Shaping a minibinder against a carboxymuconolactone decarboxylase-like protein

The target is a protein containing a carboxymuconolactone decarboxylase-like domain. Its binding site is built mostly from helices, with a few loop segments, and mixes small and hydrophobic residues with several arginines. The binder is a helical miniprotein of 63 residues. Every structure and binding outcome here is computed, and none is measured.

Target sequence: MSRRMPIVNREELSPEQQAAYDEVAGIRGRPPEVGPSSVMIHNPVMAAQVNRLSAFLMTDIDLPEKFKRLAAIFAARSIDCRYVWNAHAAAGRRAGLDDALVDAIRDKKSLPVMEPDVAAAVRYGSELTGQNKVSQETFDAAVAALGYQGTTEFTTVMGYFRLVGLNANAGEIDLPDDRTETELPV

Starting binder: KPTIKDALEAVKNGDIEKAVEYVKKTFKGLTEKRLEKIVKVLEKMGKEGDHSERTFYTDIFII

At the start, the binder's loop after its second helix lies against target residues Gly26 to Gly29. Its third helix passes target Met58 and Thr59, and its fourth approaches target Arg69, Ala87 and Arg94. Each variant is made from the baseline, the best design so far, and compared with it. Substitutions always refer to the binder.

What happens with Ile4Val and Phe61Gly?

Prediction: Binding is stronger, and this variant becomes the baseline. In the first helix, valine grazes target Gly29 just as isoleucine does. In the tail, Phe61 packs on target Arg28, whereas glycine only brushes target Ser54, Met58 and Arg69. Binder Tyr57 gains a hydrogen bond to the backbone of target Gly29. Glycine's flexibility may help its neighbours settle, but neither substitution is tested alone.

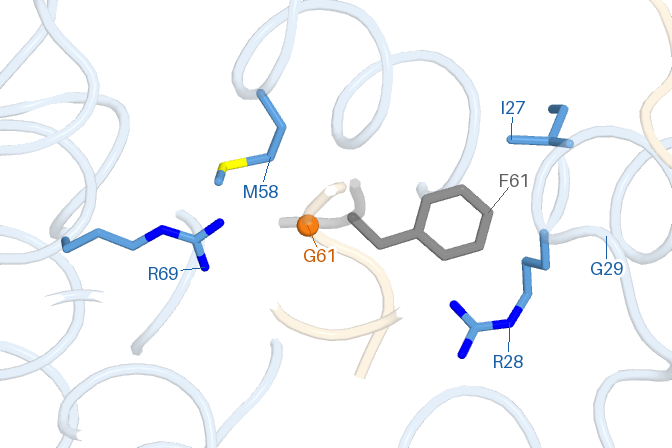
Phe61Gly near target Arg28, Met58 and Arg69, with the old side chain in gray, the new one in orange and target residues in blue. Here and below, any dashes link polar atoms that lie close in one sampled model; some don't hold up in repeat predictions, and the text doesn't count them.

How does the binder respond to Thr31Asn with Arg34Asp?

Prediction: It binds far worse, and no reliable bound structure emerges. In the baseline, loop residue Thr31 hardly reaches target Asp60, while third-helix Arg34 hydrogen-bonds to the backbone of target Ile27 and packs on target Ile27, Ala55 and Thr59. A short, acidic aspartate is unlikely to replace that reach, making it the likelier cause.

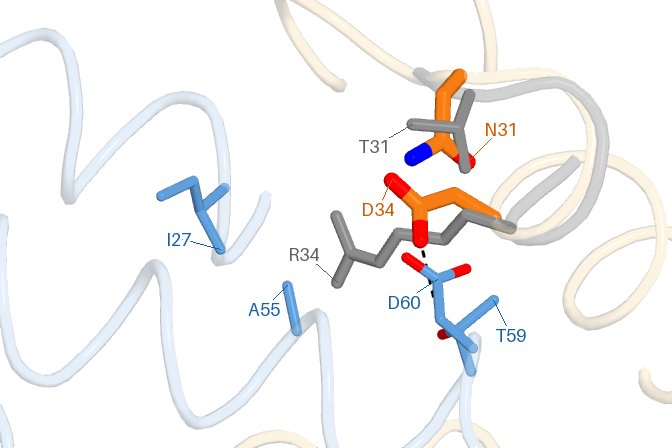
Arg34Asp and Thr31Asn with target Ile27, Ala55, Thr59 and Asp60.

What about Phe27Glu with Tyr57Trp?

Prediction: This is expected to be a far weaker binder, and its placement on the target is uncertain. The baseline's loop residue Phe27 covers target Ile27, Arg28 and Gly29, and its fourth-helix Tyr57 rests on target Arg30. Putting a charge in place of one ring and enlarging the other could each disturb this patch.

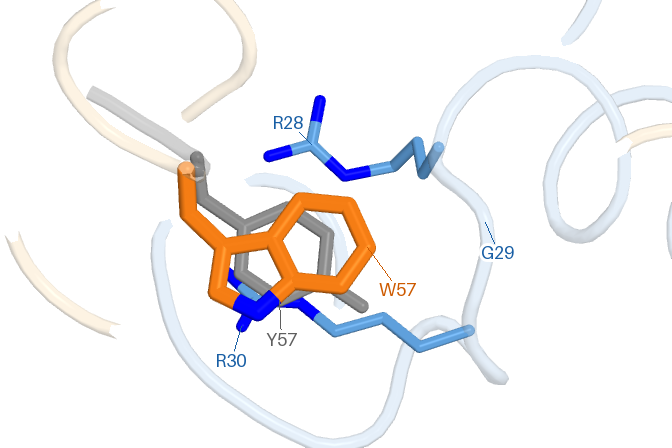
Tyr57Trp beside target Arg28, Gly29 and Arg30.

What comes of combining Phe27Asn, Lys28Gln and Gly61Glu?

Prediction: Binding is much weaker, again without a trustworthy model of the complex. The variant removes the Phe27 ring, adds a charge in the tail and replaces Lys28, which packs on target Gly26 and shares a backbone hydrogen bond with it. The effects cannot be separated.

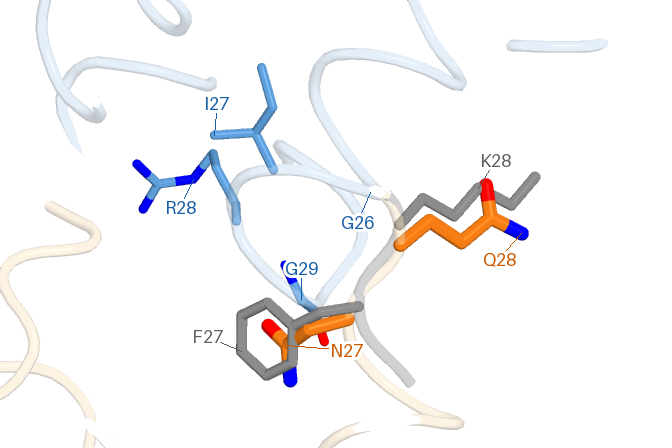
Phe27Asn and Lys28Gln alongside target Gly26 to Gly29.

Where do Phe27Gln, Arg54Leu and Thr58Phe lead?

Prediction: The variant binds far worse. Of the residues the Phe27 ring covers, glutamine retains only target Gly29. In the fourth helix, Leu54 packs around target Asp178 but cannot make arginine's hydrogen bond to target Asn86. Phe58 keeps threonine's contacts with target Arg69 and Ala87, so the losses at binder positions 27 and 54 are the more visible suspects.

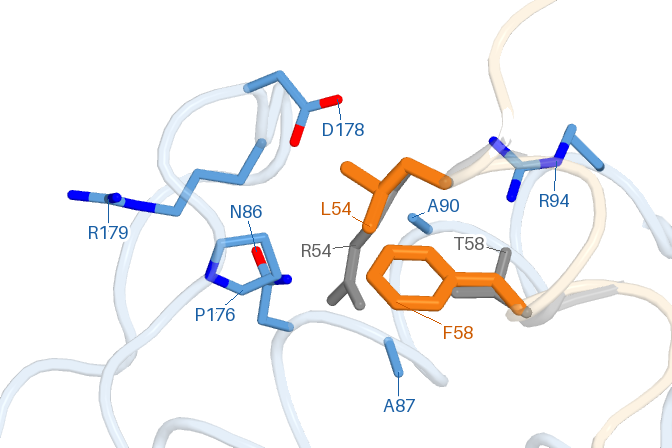
Thr58Phe and Arg54Leu near target Asn86, Ala87, Arg94 and Asp178.

How do Lys37Tyr, Thr55Asp and Thr58Lys fare?

Prediction: A much weaker binder is expected. Third-helix Lys37 makes a salt bridge with target Glu65 and a hydrogen bond to the backbone of target Met58. Tyrosine instead hydrogen-bonds to that glutamate and packs on target Thr59. In the fourth helix, Asp55 turns a faint contact with target Arg94 into a salt bridge, while Lys58 keeps threonine's contacts but brings positive charge to an arginine-rich surface. Binder Phe27 and Arg34 also lose hold of target Ile27, and the new bridge apparently cannot compensate.

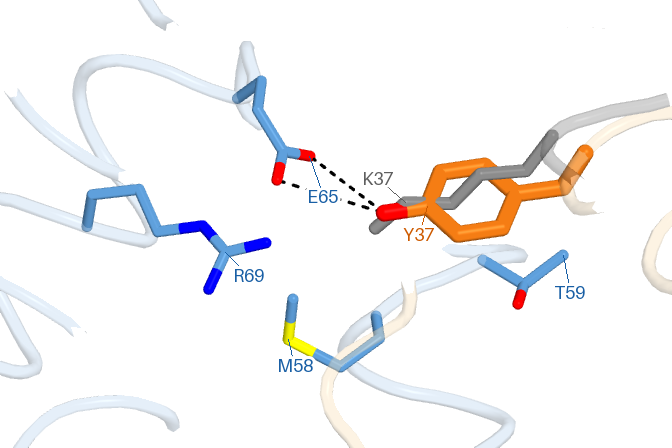
Lys37Tyr with target Met58, Thr59, Glu65 and Arg69.

What follows from Phe27Asn with Ile60Leu?

Prediction: Binding is far weaker. Asparagine only skims target Gly26 to Gly29, and neighbouring binder residues Thr26 and Lys28 lose their packing too. In the fourth helix, Leu60 stays as loosely placed against target Met58 and Arg69 as isoleucine. The missing ring is the probable cause, since a broad, flat side chain suits the exposed backbone around a glycine.

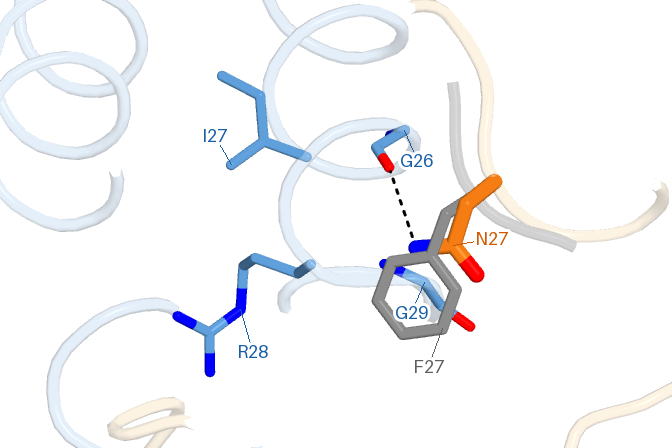
Phe27Asn facing target Gly26, Ile27, Arg28 and Gly29.

What does Thr58Glu do alone?

Prediction: The variant binds better and becomes the baseline. Glutamate keeps threonine's backbone hydrogen bond to target Arg69 and its packing on target Ala87, and adds a salt bridge with target Arg94. Binder Arg54 also forms a salt bridge with target Asp178. A long acidic side chain seems well suited here, passing over the alanine to reach the arginine.

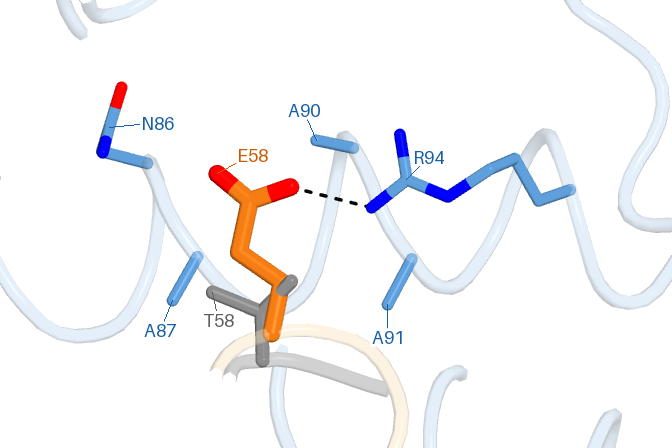
Thr58Glu near target Ala87, Ala90, Ala91 and Arg94.

What is the effect of Phe27Met, Asp59Glu and Ile63Trp?

Prediction: Binding is weaker. Methionine, though hydrophobic, packs only on target Gly29. In the fourth helix, Glu59 preserves aspartate's salt bridge with target Arg94. The terminal Trp63 still packs on target Tyr83 and Ala87, but its backbone bonds to target Ser54 and Tyr160 in place of Arg28. Reduced coverage at binder position 27 is a plausible explanation, though the shifted tail may contribute.

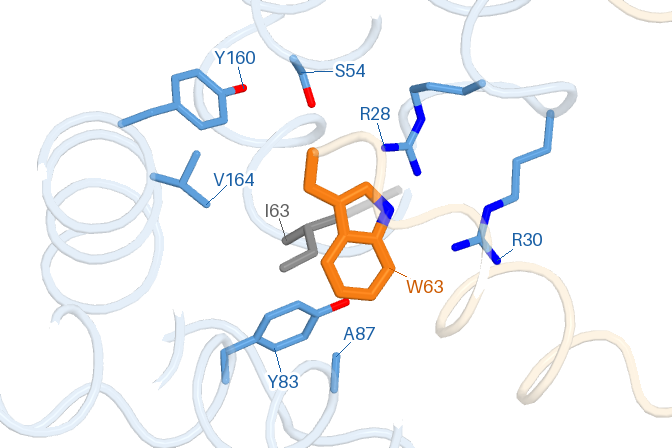
Ile63Trp among target Arg28, Ser54, Tyr83, Ala87 and Tyr160.

How about Ile63Thr by itself?

Prediction: Binding is about the same, and the baseline stays. Threonine gives up isoleucine's backbone hydrogen bond to target Arg28 and only grazes target Tyr83 and Ala87. Those terminal contacts appear to be dispensable.

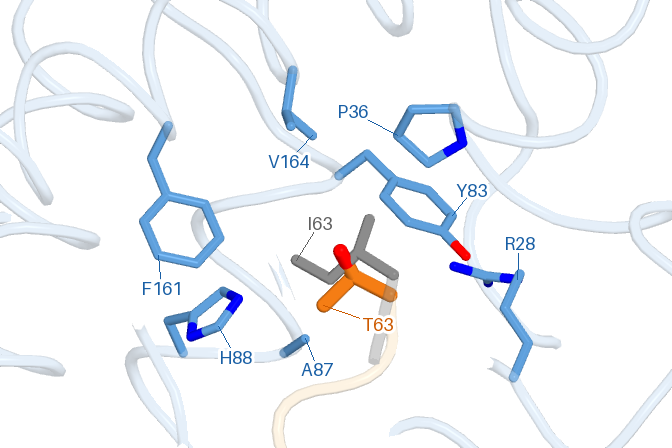
Ile63Thr near target Arg28, Tyr83, Ala87 and His88.

And Thr26Ile, Ile60Leu and Ile63Thr together?

Prediction: This is expected to be a stronger binder, and all three substitutions enter the baseline. Second-helix Ile26 packs on target Gly29 as threonine does, but with a more hydrophobic surface, and Leu60 remains peripheral. The backbone of Thr63 now bonds to target Tyr83, and that of binder Ile62 to target Arg28 and Arg30. Because Ile63Thr alone changes little, the gain presumably needs at least one of its partners.

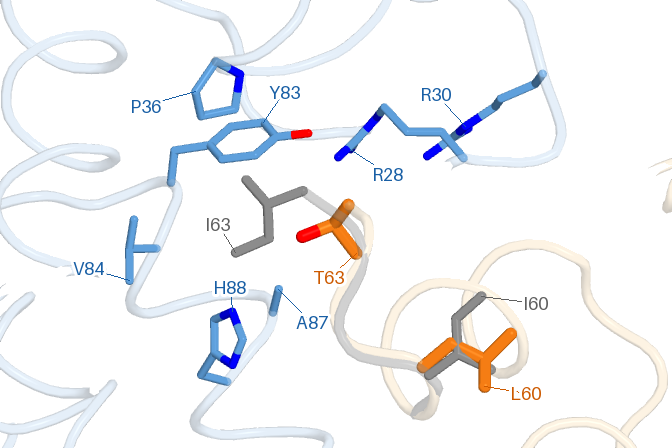
Ile63Thr and Ile60Leu with target Arg28, Arg30, Tyr83 and Ala87.

What happens when Arg34Ser joins Ile62Thr?

Prediction: The variant binds worse. Ser34 hydrogen-bonds to target Thr59 and Asp60 but loses arginine's link to the backbone of target Ile27. In the tail, Thr62 loses isoleucine's packing on target Arg28 and its backbone bonds to target Arg28 and Arg30. Either loss could account for the decline.

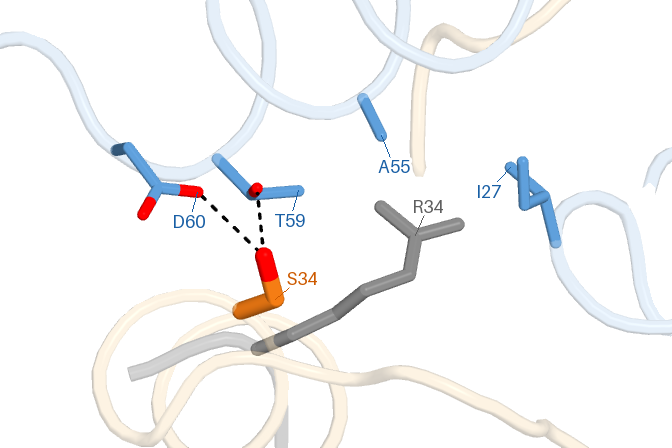
Arg34Ser near target Ile27, Ala55, Thr59 and Asp60.

What does Tyr57Asp change?

Prediction: Binding is weaker. Tyrosine packs on target Arg30, whereas aspartate forms a salt bridge with it, as does binder Glu53. Meanwhile binder Ile62 loses its backbone bonds to target Arg28 and Arg30. An exposed charge pair competes with water, and here it may be worth less than a ring lying against the arginine.

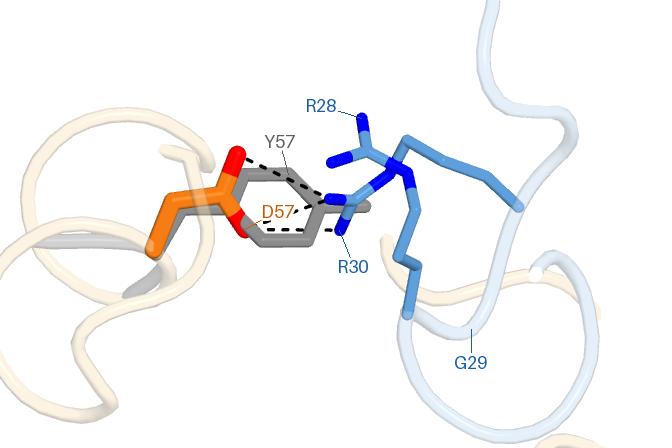
Tyr57Asp next to target Arg28, Gly29 and Arg30.

How does Lys28Ser compare?

Prediction: Binding is essentially unchanged, so the baseline keeps lysine. Serine loses the packing on target Gly26 but preserves the backbone hydrogen bond to it. This suggests that the position contributes mainly through its backbone.

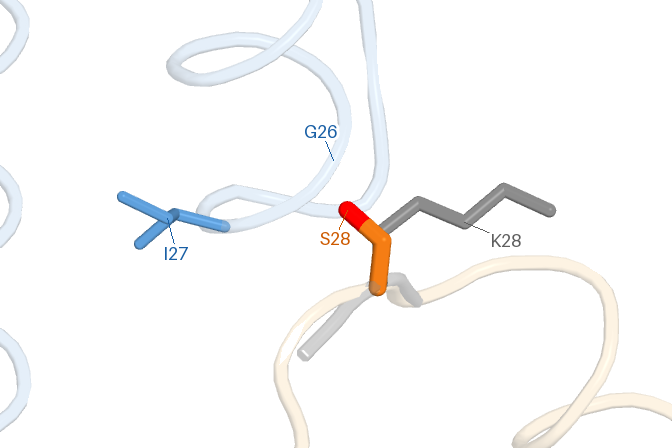
Lys28Ser beside target Gly26 and Ile27.

What results from Ile26Val with Arg34Asp?

Prediction: A weaker binder is expected. Val26 still packs on target Gly29. Asp34 keeps contact with target Thr59, but loses the hydrogen bond to target Ile27 and sits near the like charge of target Asp60. Lost reach would fit both the serine and aspartate results, with repulsion a possible extra cost, although Arg34 is never replaced alone.

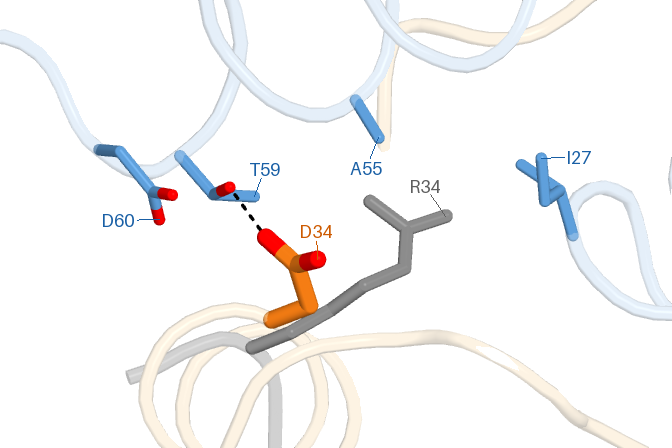
Arg34Asp with target Ile27, Ala55, Thr59 and Asp60.

What about Tyr57Leu?

Prediction: It binds worse. Leucine packs on target Arg30 as tyrosine does, so the direct contact does not explain the drop, although binder Phe27 does lose touch with target Ile27. Taken with the aspartate result, this suggests that tyrosine's flat ring offers something that neither charge nor hydrophobicity alone supplies.

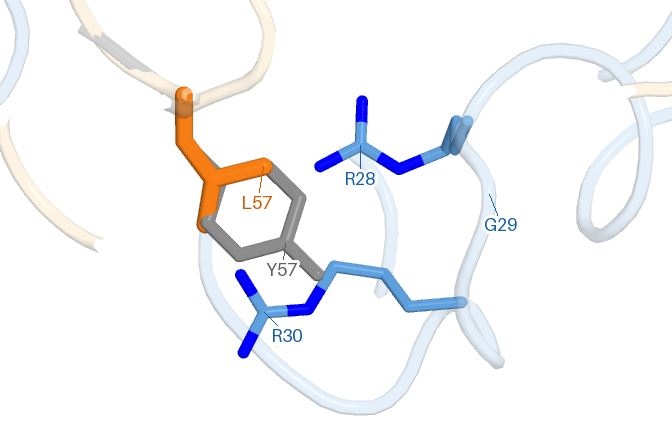
Tyr57Leu near target Arg28, Gly29 and Arg30.

Where does Glu58Ala leave the design?

Prediction: Binding is weaker. Alanine retains the backbone hydrogen bond to target Arg69 but loses both the packing on target Ala87 and the salt bridge with target Arg94. Like Thr58Glu, this points to a real contribution from the glutamate side chain.

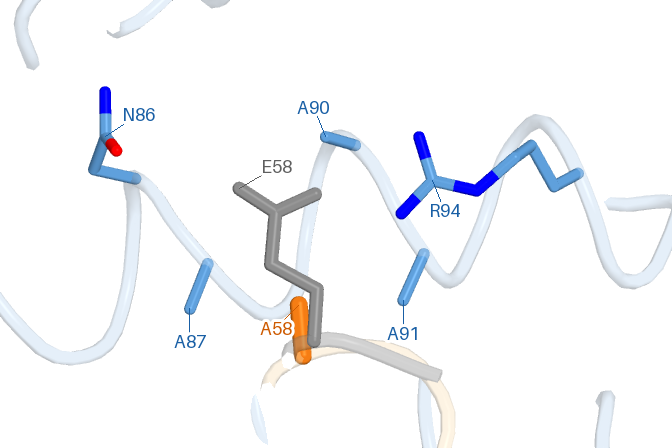
Glu58Ala facing target Ala87, Ala90, Ala91 and Arg94.

How do Ile26Phe and Phe27Tyr fare together?

Prediction: The variant binds far worse. Phe26 still packs on target Gly29, and Tyr27 keeps the ring's contacts while adding a hydrogen bond to the backbone of target Arg28. Binder Ile62 loses its backbone bonds, but it also does so in milder declines. Crowding is possible, yet the contacts do not explain so large a drop.

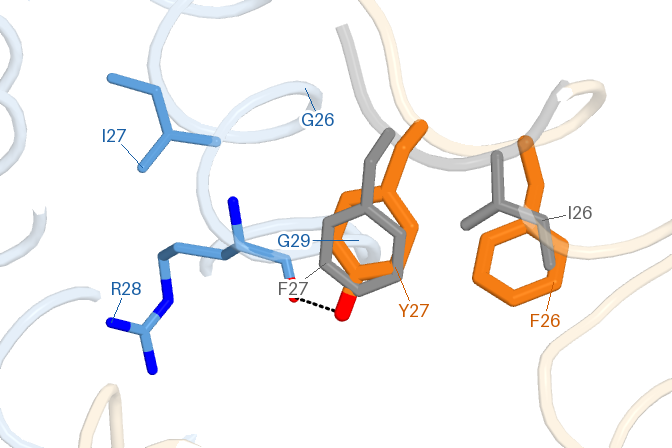
Phe27Tyr and Ile26Phe against target Gly26 to Gly29.

The best design overall carries Ile4Val, Thr26Ile, Thr58Glu, Ile60Leu, Phe61Gly and Ile63Thr. It is predicted to bind far better than the start, with a confidently modelled interface.

Final binder: KPTVKDALEAVKNGDIEKAVEYVKKIFKGLTEKRLEKIVKVLEKMGKEGDHSERTFYEDLGIT

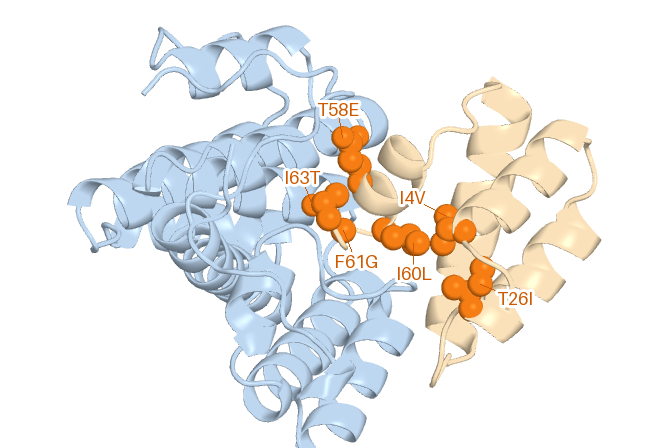
The whole final complex, with the target in pale blue, the binder in pale orange and the side chains that differ from the start as orange spheres.

The predictions favor phenylalanine at binder position 27, covering target Ile27 to Gly29, and tyrosine at 57, against target Arg30. Every variant replacing either is predicted to bind worse, though only Tyr57 is changed in isolation. They also favor glutamate at 58, which joins binder Asp59 in pairing with target Arg94.

With less direct evidence, they favor long, basic side chains at binder positions 34, 37 and 54, reaching target Ile27, Glu65 and Asp178 respectively, along with isoleucine at 26 and 62 and glycine at 61. Positions 28 and 63 tolerate small polar residues. The changes to avoid are polar replacements for Phe27, short side chains at 34, alanine at 58, enlarging 26 and 27 together, and trading the Tyr57 ring for a salt bridge.